A minibinder against a DUF309 domain-containing protein

A phenylalanine on a loop near the C-terminus marks this site on the target, a DUF309 domain-containing protein from Bacilli. The site spans that loop, the N-terminal tail and an early helix that mixes hydrophobic and acidic side chains. All structures and effects on binding described here were computed by a prediction model, not measured in a laboratory.

Target sequence: MLYPKEYYEFFICFNEGDYYTCHDLLEEMWMEDKANLFFKGLLQMSVAIYHYEYGNVKGARLMMRAAHSYLQSYRPKHWGLDLEKVYGFISACLSIIPETIDTIPYEEVKTLPVLPHIYLFLEDD

Starting binder, 64 residues: MERVTEREFDQLARAAIRLIRRNPNPRKRREASRVLRELLREGVDGPGVVEVARRLRAVLRAPN

A model of the two together, with the target as the first chain:
């Protein structure tokens, strides 16, 4: 296998919207290589979306900013992932996540602005 | 096929990831996901990798 199996599984889970499992997969890879800001950046992005969906808007905003910072140096492409596309997605999310809301009840999450959607593909190189 | 190279394994995984999202048939998407997970559990050197790879290719080529 060219990449850890957790990396391939991350693509499956992310594209299914299972961001909780994405956290577990990326954390496993990151624990083996804690200096790796690529895994940390993808982890923060995935967890940010998860928190937004559950009403932790401040947490989502902070984690998405961290992902933006961690992934910047991996542009344009790293481990078969198009980081220009991912970076643009993170930037779009940051422009949408409300800055004046900290937390709302889960049952009110449908009133939040909808984040853009992205599908991740594993490309050659 | 008697062996699956790392490149062939990777190309199958990439193709399956695209199919799982882009294919309009939800049944085909679920099948591709299931077989891809089997391929990943097997690994490139697993004793069943040739058979699982064959099954995944069949899913990818099947009409919708």
């Amino acid at each position: 296998m060219l990449y850890p199996k957790e990396y391939y599984e991350f693509f499956i889970c992310f594209n299914e919207g299972d961001y909780y499992t994405c956290h577990d997969l990326l954390e496993e890879m990151w624990m083996e290589d804690k200096a790796n800001l690529f895994f940390k950046g993808l982890l923060q992005m995935s967890v940010a979306i998860y928190h937004y969906e559950y009403g932790n808007v401040k947490g989502a905003r902070l984690m998405m900013r961290a992902a933006h910072s961690y992934l910047q140096s991996y542009r344009p492409k790293h481990w078969g992932l198009d980081l220009e596309k991912v970076y643009g997605f993170i930037s779009a999310c940051l422009s949408i996540i409300p800055e004046t809301i900290d937390t709302i009840p889960y049952e009110e999450v449908k009133t939040l602005p909808v984040l853009p959607h992205i599908y991740l593909f594993l490309e050659d190189d | 096929m008697e062996r699956v190279t790392e490149r062939e394994f990777d190309q199958l995984a990439r193709a399956a990831i695209r199919l799982i999202r882009r294919n309009p048939n939800p049944r085909k998407r679920r099948e591709a996901s299931r077989v891809l997970r089997e391929l990943l559990r097997e690994g490139v050197d697993g004793p069943g990798v040739v058979e699982v790879a064959r099954r995944l290719r069949a899913v990818l080529r099947a009409p919708n």

The binder laid its first helix across the site, while its second helix met the target's helix. Each step changed the incumbent, the best design up to that point. Residues belong to the binder unless assigned to the target.

Step 1 made D10E and L36I. D10 had touched target L2 and hydrogen-bonded to target Y8, and L36 had rested on target I12. The pair was predicted to be tolerated, with no clear gain, and was not kept. E10 still bonded to target Y8 and I36 still met target I12, so similar side chains probably did similar work.

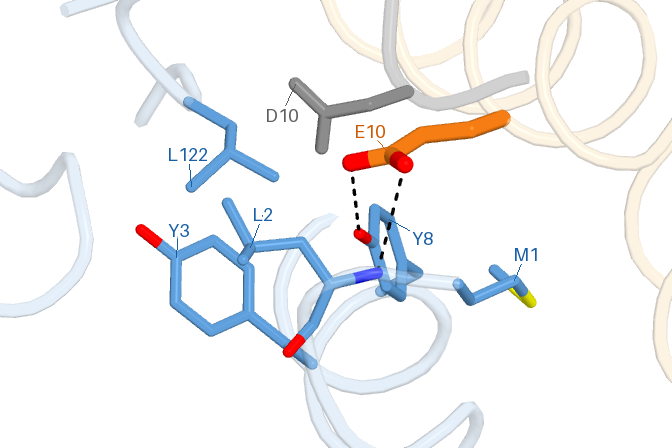
D10E near target L2 and Y8, with the old side chain gray, the new one orange and target residues blue. The close-ups each come from a single predicted structure, whose polar contacts are dashed; only those that persist from model to model count as bonds in the text.

Step 2 combined E6Y with D10F. E6 had only grazed target M1, while D10 had contacted target L2 and Y8. Predicted affinity fell, and the starting design stayed. The variant could not be placed reliably, though the inability of phenylalanine to keep the aspartate's hydrogen bond is one possible cause.

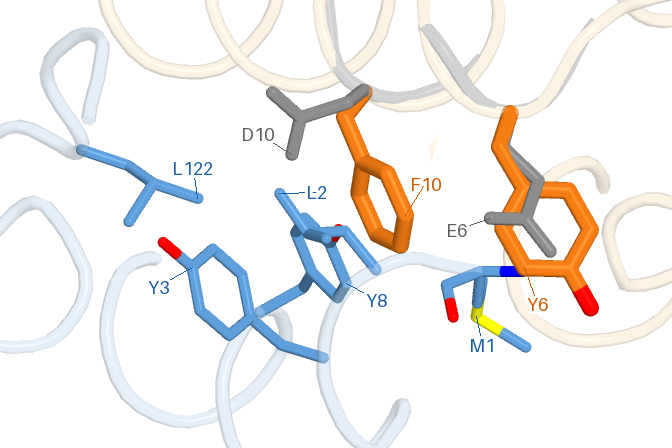
D10F and E6Y overlaid on the earlier pose, near target M1, L2 and Y8.

Step 3 tried R14L and R18M in the first helix. R14 had lain against target L122, hydrogen-bonded to the backbone of target L122 and E123, and formed a salt bridge with target D124. R18 had merely brushed target F121 and L122. The calculation strongly disfavored the pair. No dependable pose emerged, but leucine cannot supply the polar links that R14 made to this acidic tail.

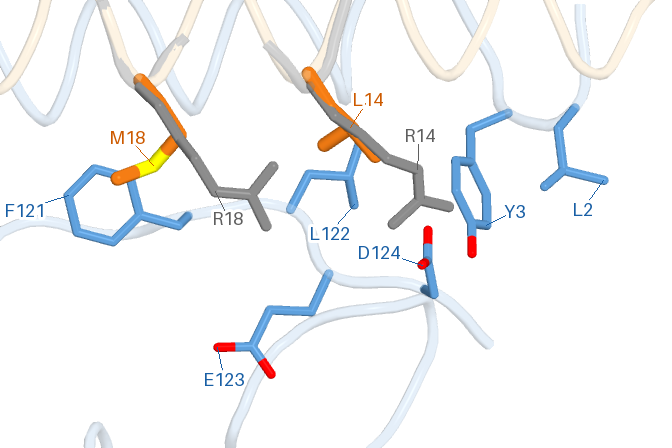
R14L and R18M overlaid on the earlier pose, near target F121 through D124.

Step 4 brought R14Y, I17V and R18V. R14 had held the target's C-terminal tail, R18 had skimmed it, and I17 had sat against target F11. The set was predicted to be very damaging and was dropped. Without a trustworthy pose, lost positive charge and a smaller side chain at position 17 both remained plausible causes.

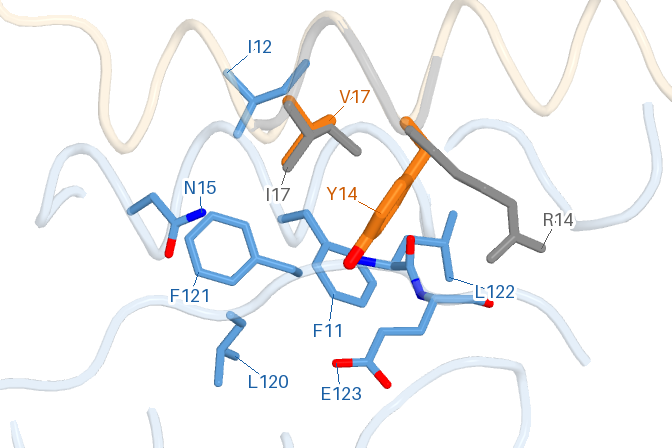
R14Y and I17V overlaid on the earlier pose, near target F11, F121 and L122.

Step 5 paired R18M with S33R. Both old residues had made only faint contact, R18 with target F121 and L122, and S33, on the second helix, with target I12 and E16. Predicted affinity rose sharply, and the variant became the incumbent. M18 settled against target F121, and R33 formed a salt bridge with target E16. R37 gained a salt bridge to target E9, although R14 lost its bond to the backbone of target E123. A long positive side chain probably suits the acidic helix, as methionine may suit the aromatic ring, but neither change was tested alone. The presence of R18M here also points to R14L as the likelier problem in step 3.

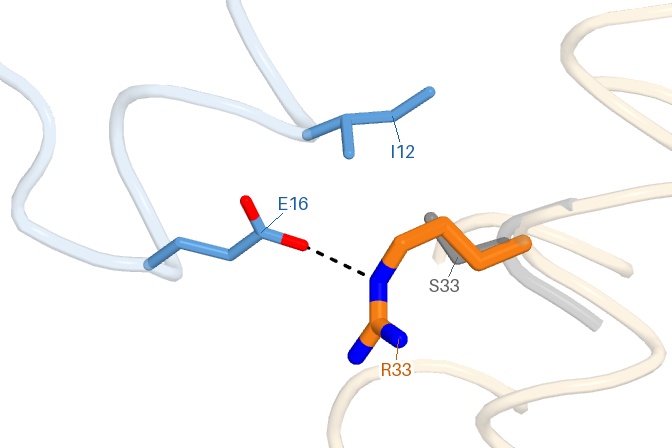
S33R beside target I12 and E16.

Step 6 introduced R14Y and R21Y. R14 had lain along target L122 to D124, with a salt bridge to the latter. R21 had touched target Y119 and F121 and hydrogen-bonded to the tyrosine. These changes were predicted to impair binding severely and were discarded. The pose was uncertain, but another poor result without R14 suggested that the tail favors arginine.

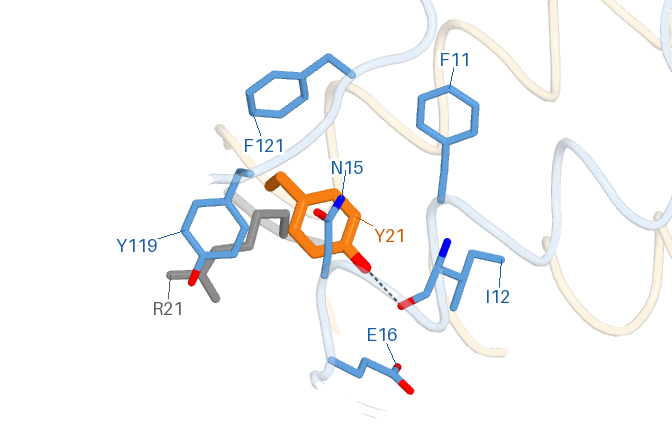
R21Y among target N15, E16, Y119 and F121.

Step 7 made I17L, V35A and V44A. I17 had touched target F11, V35 had no lasting contact, and V44, in a loop, had grazed target M1. The calculation disfavored the set, leaving the incumbent in place. L17 reached target L122 as well as F11. R14 regained a backbone bond to target E123 but no longer lay against target E123 and D124, and R22 left target F121. Leucine's different branching may have shifted the fit along the tail, though the alanines could also have contributed.

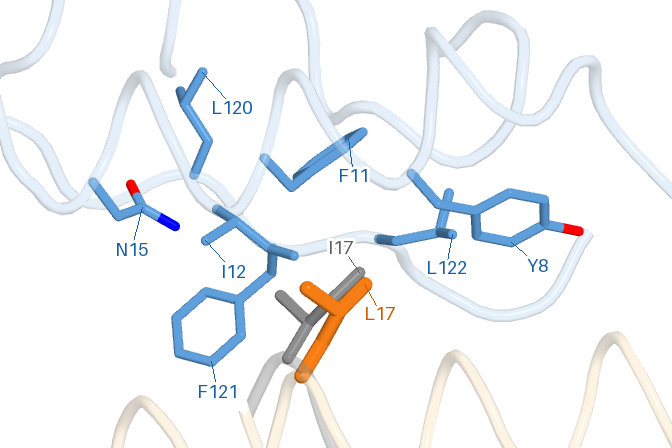
I17L among target Y8, F11, F121 and L122.

Step 8 combined D10V with R21F. D10 had contacted target L2 and Y8, and R21 had contacted target Y119 and F121, each with a hydrogen bond to the tyrosine. The pair was predicted to be highly advantageous and was carried forward. V10 kept only the contact with target L2, while F21 nestled among target I12, N15, E16, Y119 and F121. A ring spanning the target's helix and loop is the likeliest explanation, although the changes were not separated. The gain came even though R14 lost its salt bridge.

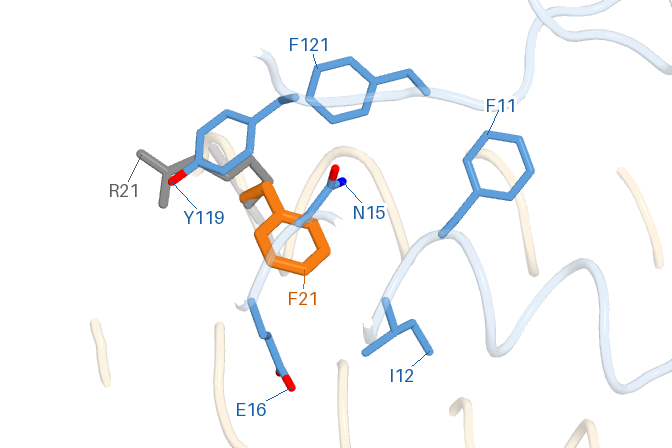
R21F among target I12, N15, E16, Y119 and F121.

Step 9 tried R14K, I17F and M18L. R14 had run along the target's tail and bonded to the backbone of target L122, while I17 and M18 had touched target F11 and F121, respectively. Predicted affinity fell steeply, and none was kept. No reliable structure showed why. Lysine offers fewer hydrogen bonds than arginine, and a ring at position 17 may have been too bulky.

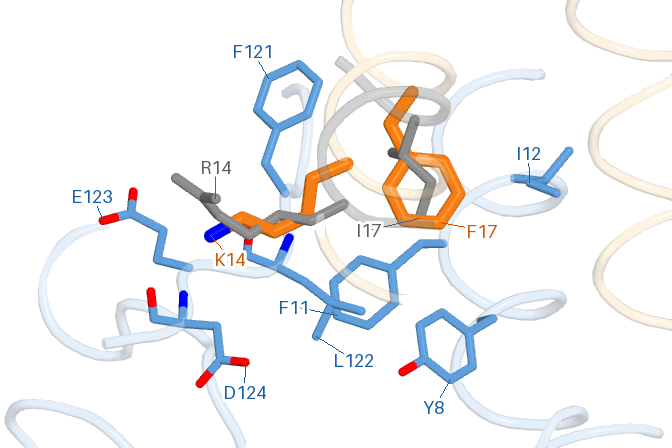
I17F and R14K near target F11, L122 and D124.

Step 10 made V10I and F21I. V10 had touched target L2, and F21 had spanned the target's helix and loop. The pair was predicted to be harmful and was set aside. I10 still met target L2, whereas I21 kept target N15, Y119 and F121 but lost target I12 and E16. Isoleucine probably filled this space less completely than the ring, even though other binder residues picked up contacts.

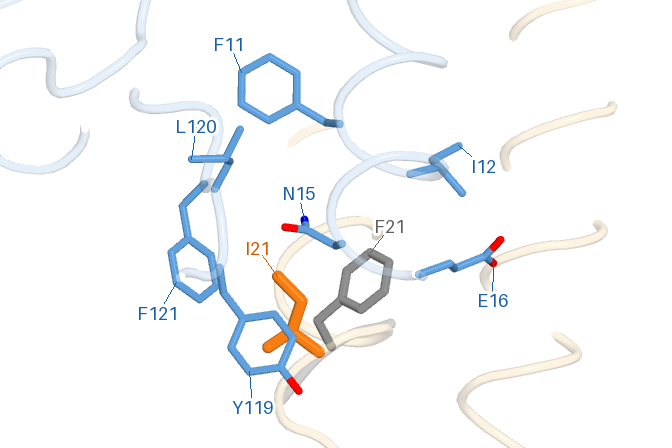
F21I among target I12, N15, E16, Y119 and F121.

Step 11 brought Q11N and V44G. Q11 had hydrogen-bonded to target D124, and V44 had rested on target L2. Predicted affinity was about level, so the incumbent stayed. N11 made no lasting contact, G44 only brushed target M1, and E6 and F9 moved from target L2 to M1. This edge of the interface seemed able to rearrange at little cost.

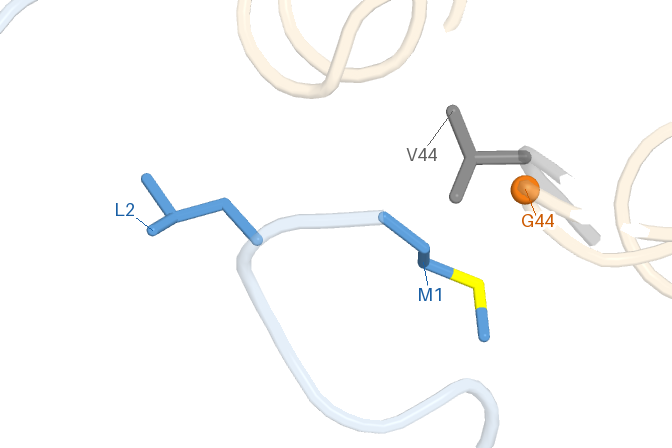
V44G beside target M1 and L2.

Step 12 paired Q11E with R22T. Q11 had bonded to target D124, and R22 had touched target F121 while lying near the like charge of target K85. The changes were predicted to be harmless but no advance, and were not adopted. E11 lost the bond, and T22 kept the contact with target F121. The hydrogen bond from position 11 again appeared dispensable.

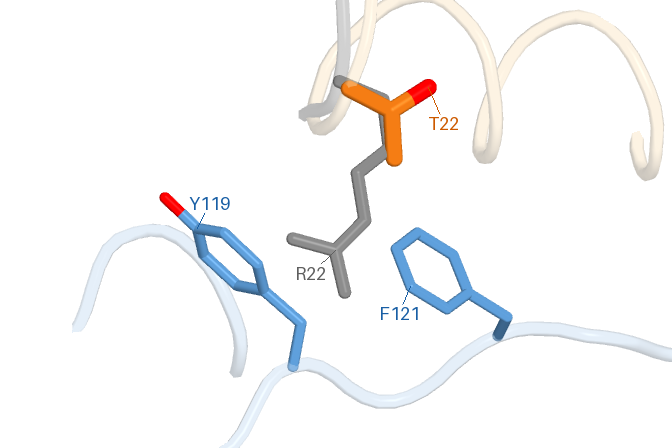
R22T beside target Y119 and F121.

Step 13 introduced I17L, F21Y and V49P. I17 had touched target F11, F21 had lain between the target's helix and loop, and V49, in the third helix, had no regular target contact. The set was strongly disfavored by the calculation and dropped. Y21 hydrogen-bonded to target E16 and the backbone of target I12, L17 added target L122, and P49 grazed target M1, while F9 and V44 left target L2. These contacts do not readily explain so large a loss. Burying a hydroxyl can be costly, proline can disturb a helix, and I17L had appeared in a disfavored set before.

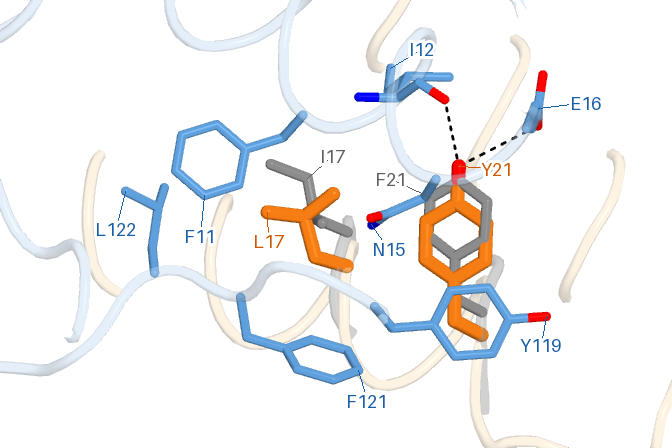
F21Y and I17L near target F11, I12, E16 and L122.

Step 14 tried E6I and F21R. E6 had touched target L2, and F21 had contacted target I12, N15, E16, Y119 and F121. The pair was predicted to impair binding greatly, and the incumbent held. The pose was unresolved, but the result fits a preference for phenylalanine over arginine at position 21, with E6I a possible contributor.

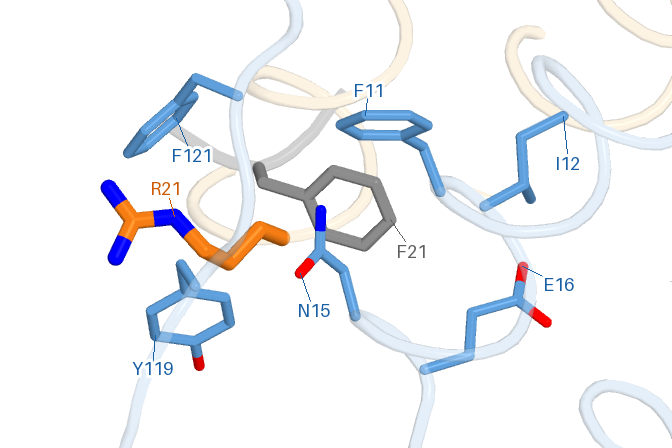
F21R among target I12, E16, Y119 and F121.

Step 15 made V10D, M18R and R37G. V10 had touched target L2, M18 had rested on target F121, and R37 by now only skimmed target E9. The set was predicted to be helpful and became the incumbent. D10 again hydrogen-bonded to target Y8, and R18 lay against target F121 while bonding to the backbone of target L122. G37 made no lasting contact. R14 gained bonds to target Y3 and the backbone of target E123, and R33 reached target I12. The added hydrogen bonds may explain the gain, though no change was isolated. Since positions 10 and 18 had returned to their starting residues, S33R and R21F looked the likelier sources of the earlier gains.

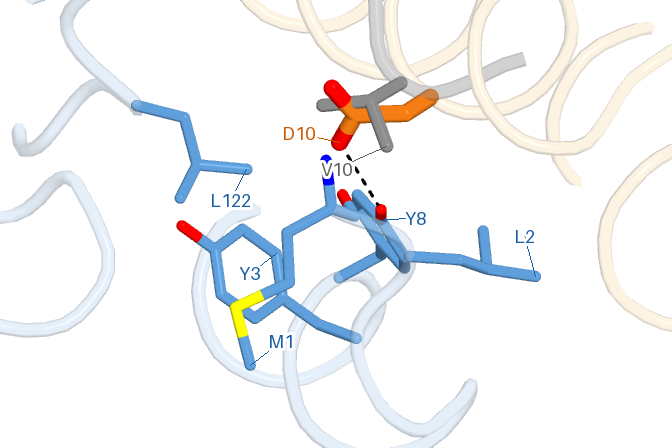
V10D near target L2, Y3 and Y8.

Step 16 combined A13F, R22V and R33G. A13 had sat against target Y8 and R22 against target F121, while R33 had touched target I12 and formed a salt bridge with target E16. The set was predicted to be severely damaging and was not kept. No credible pose resulted. A ring at position 13 may have crowded target Y8, and glycine at position 33 would remove the salt bridge and could loosen the helix.

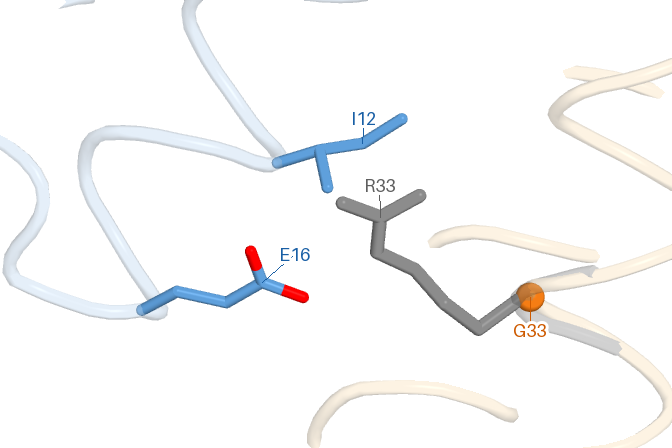
R33G overlaid on the earlier pose, beside target I12 and E16.

The best design overall came from step 15. It differed from the start by R21F, S33R and R37G, was predicted to bind far better, and had a confidently modelled interface.

Final binder: MERVTEREFDQLARAAIRLIFRNPNPRKRREARRVLGELLREGVDGPGVVEVARRLRAVLRAPN

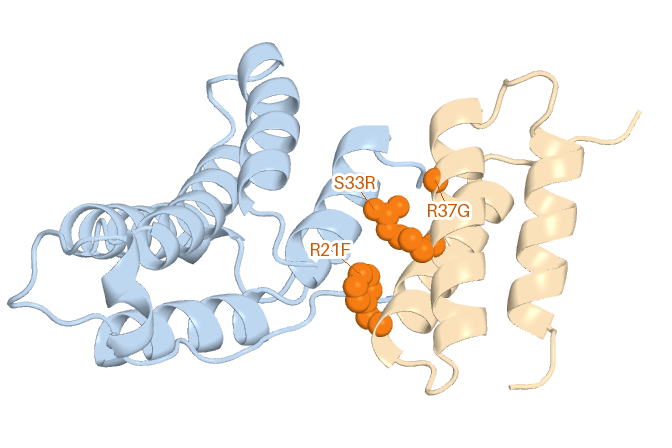
The whole final complex, with the target pale blue, the binder pale orange and side chains that differ from the start as orange spheres.

The predictions favored phenylalanine at binder position 21, between the target's helix and target Y119 and F121, and arginine at position 33, facing target E16. They also favored arginine at position 14 to bond with the target's C-terminal tail. Around these, the best design placed isoleucine at 17 against target F11, a small alanine at 13 and a hydrogen-bonding aspartate at 10 against target Y8, and leucines at 36 and 40 along the target's helix. Position 18 accommodated a long, flexible arginine or methionine against target F121, while positions 11, 22, 37 and 44 showed room for variation. The calculation disfavored every variant that replaced R14 or I17, or gave up F21 or R33 once they were present, and also those with a ring at position 10 or 13. Those changes always came with others, so they are best read as predicted risks to avoid.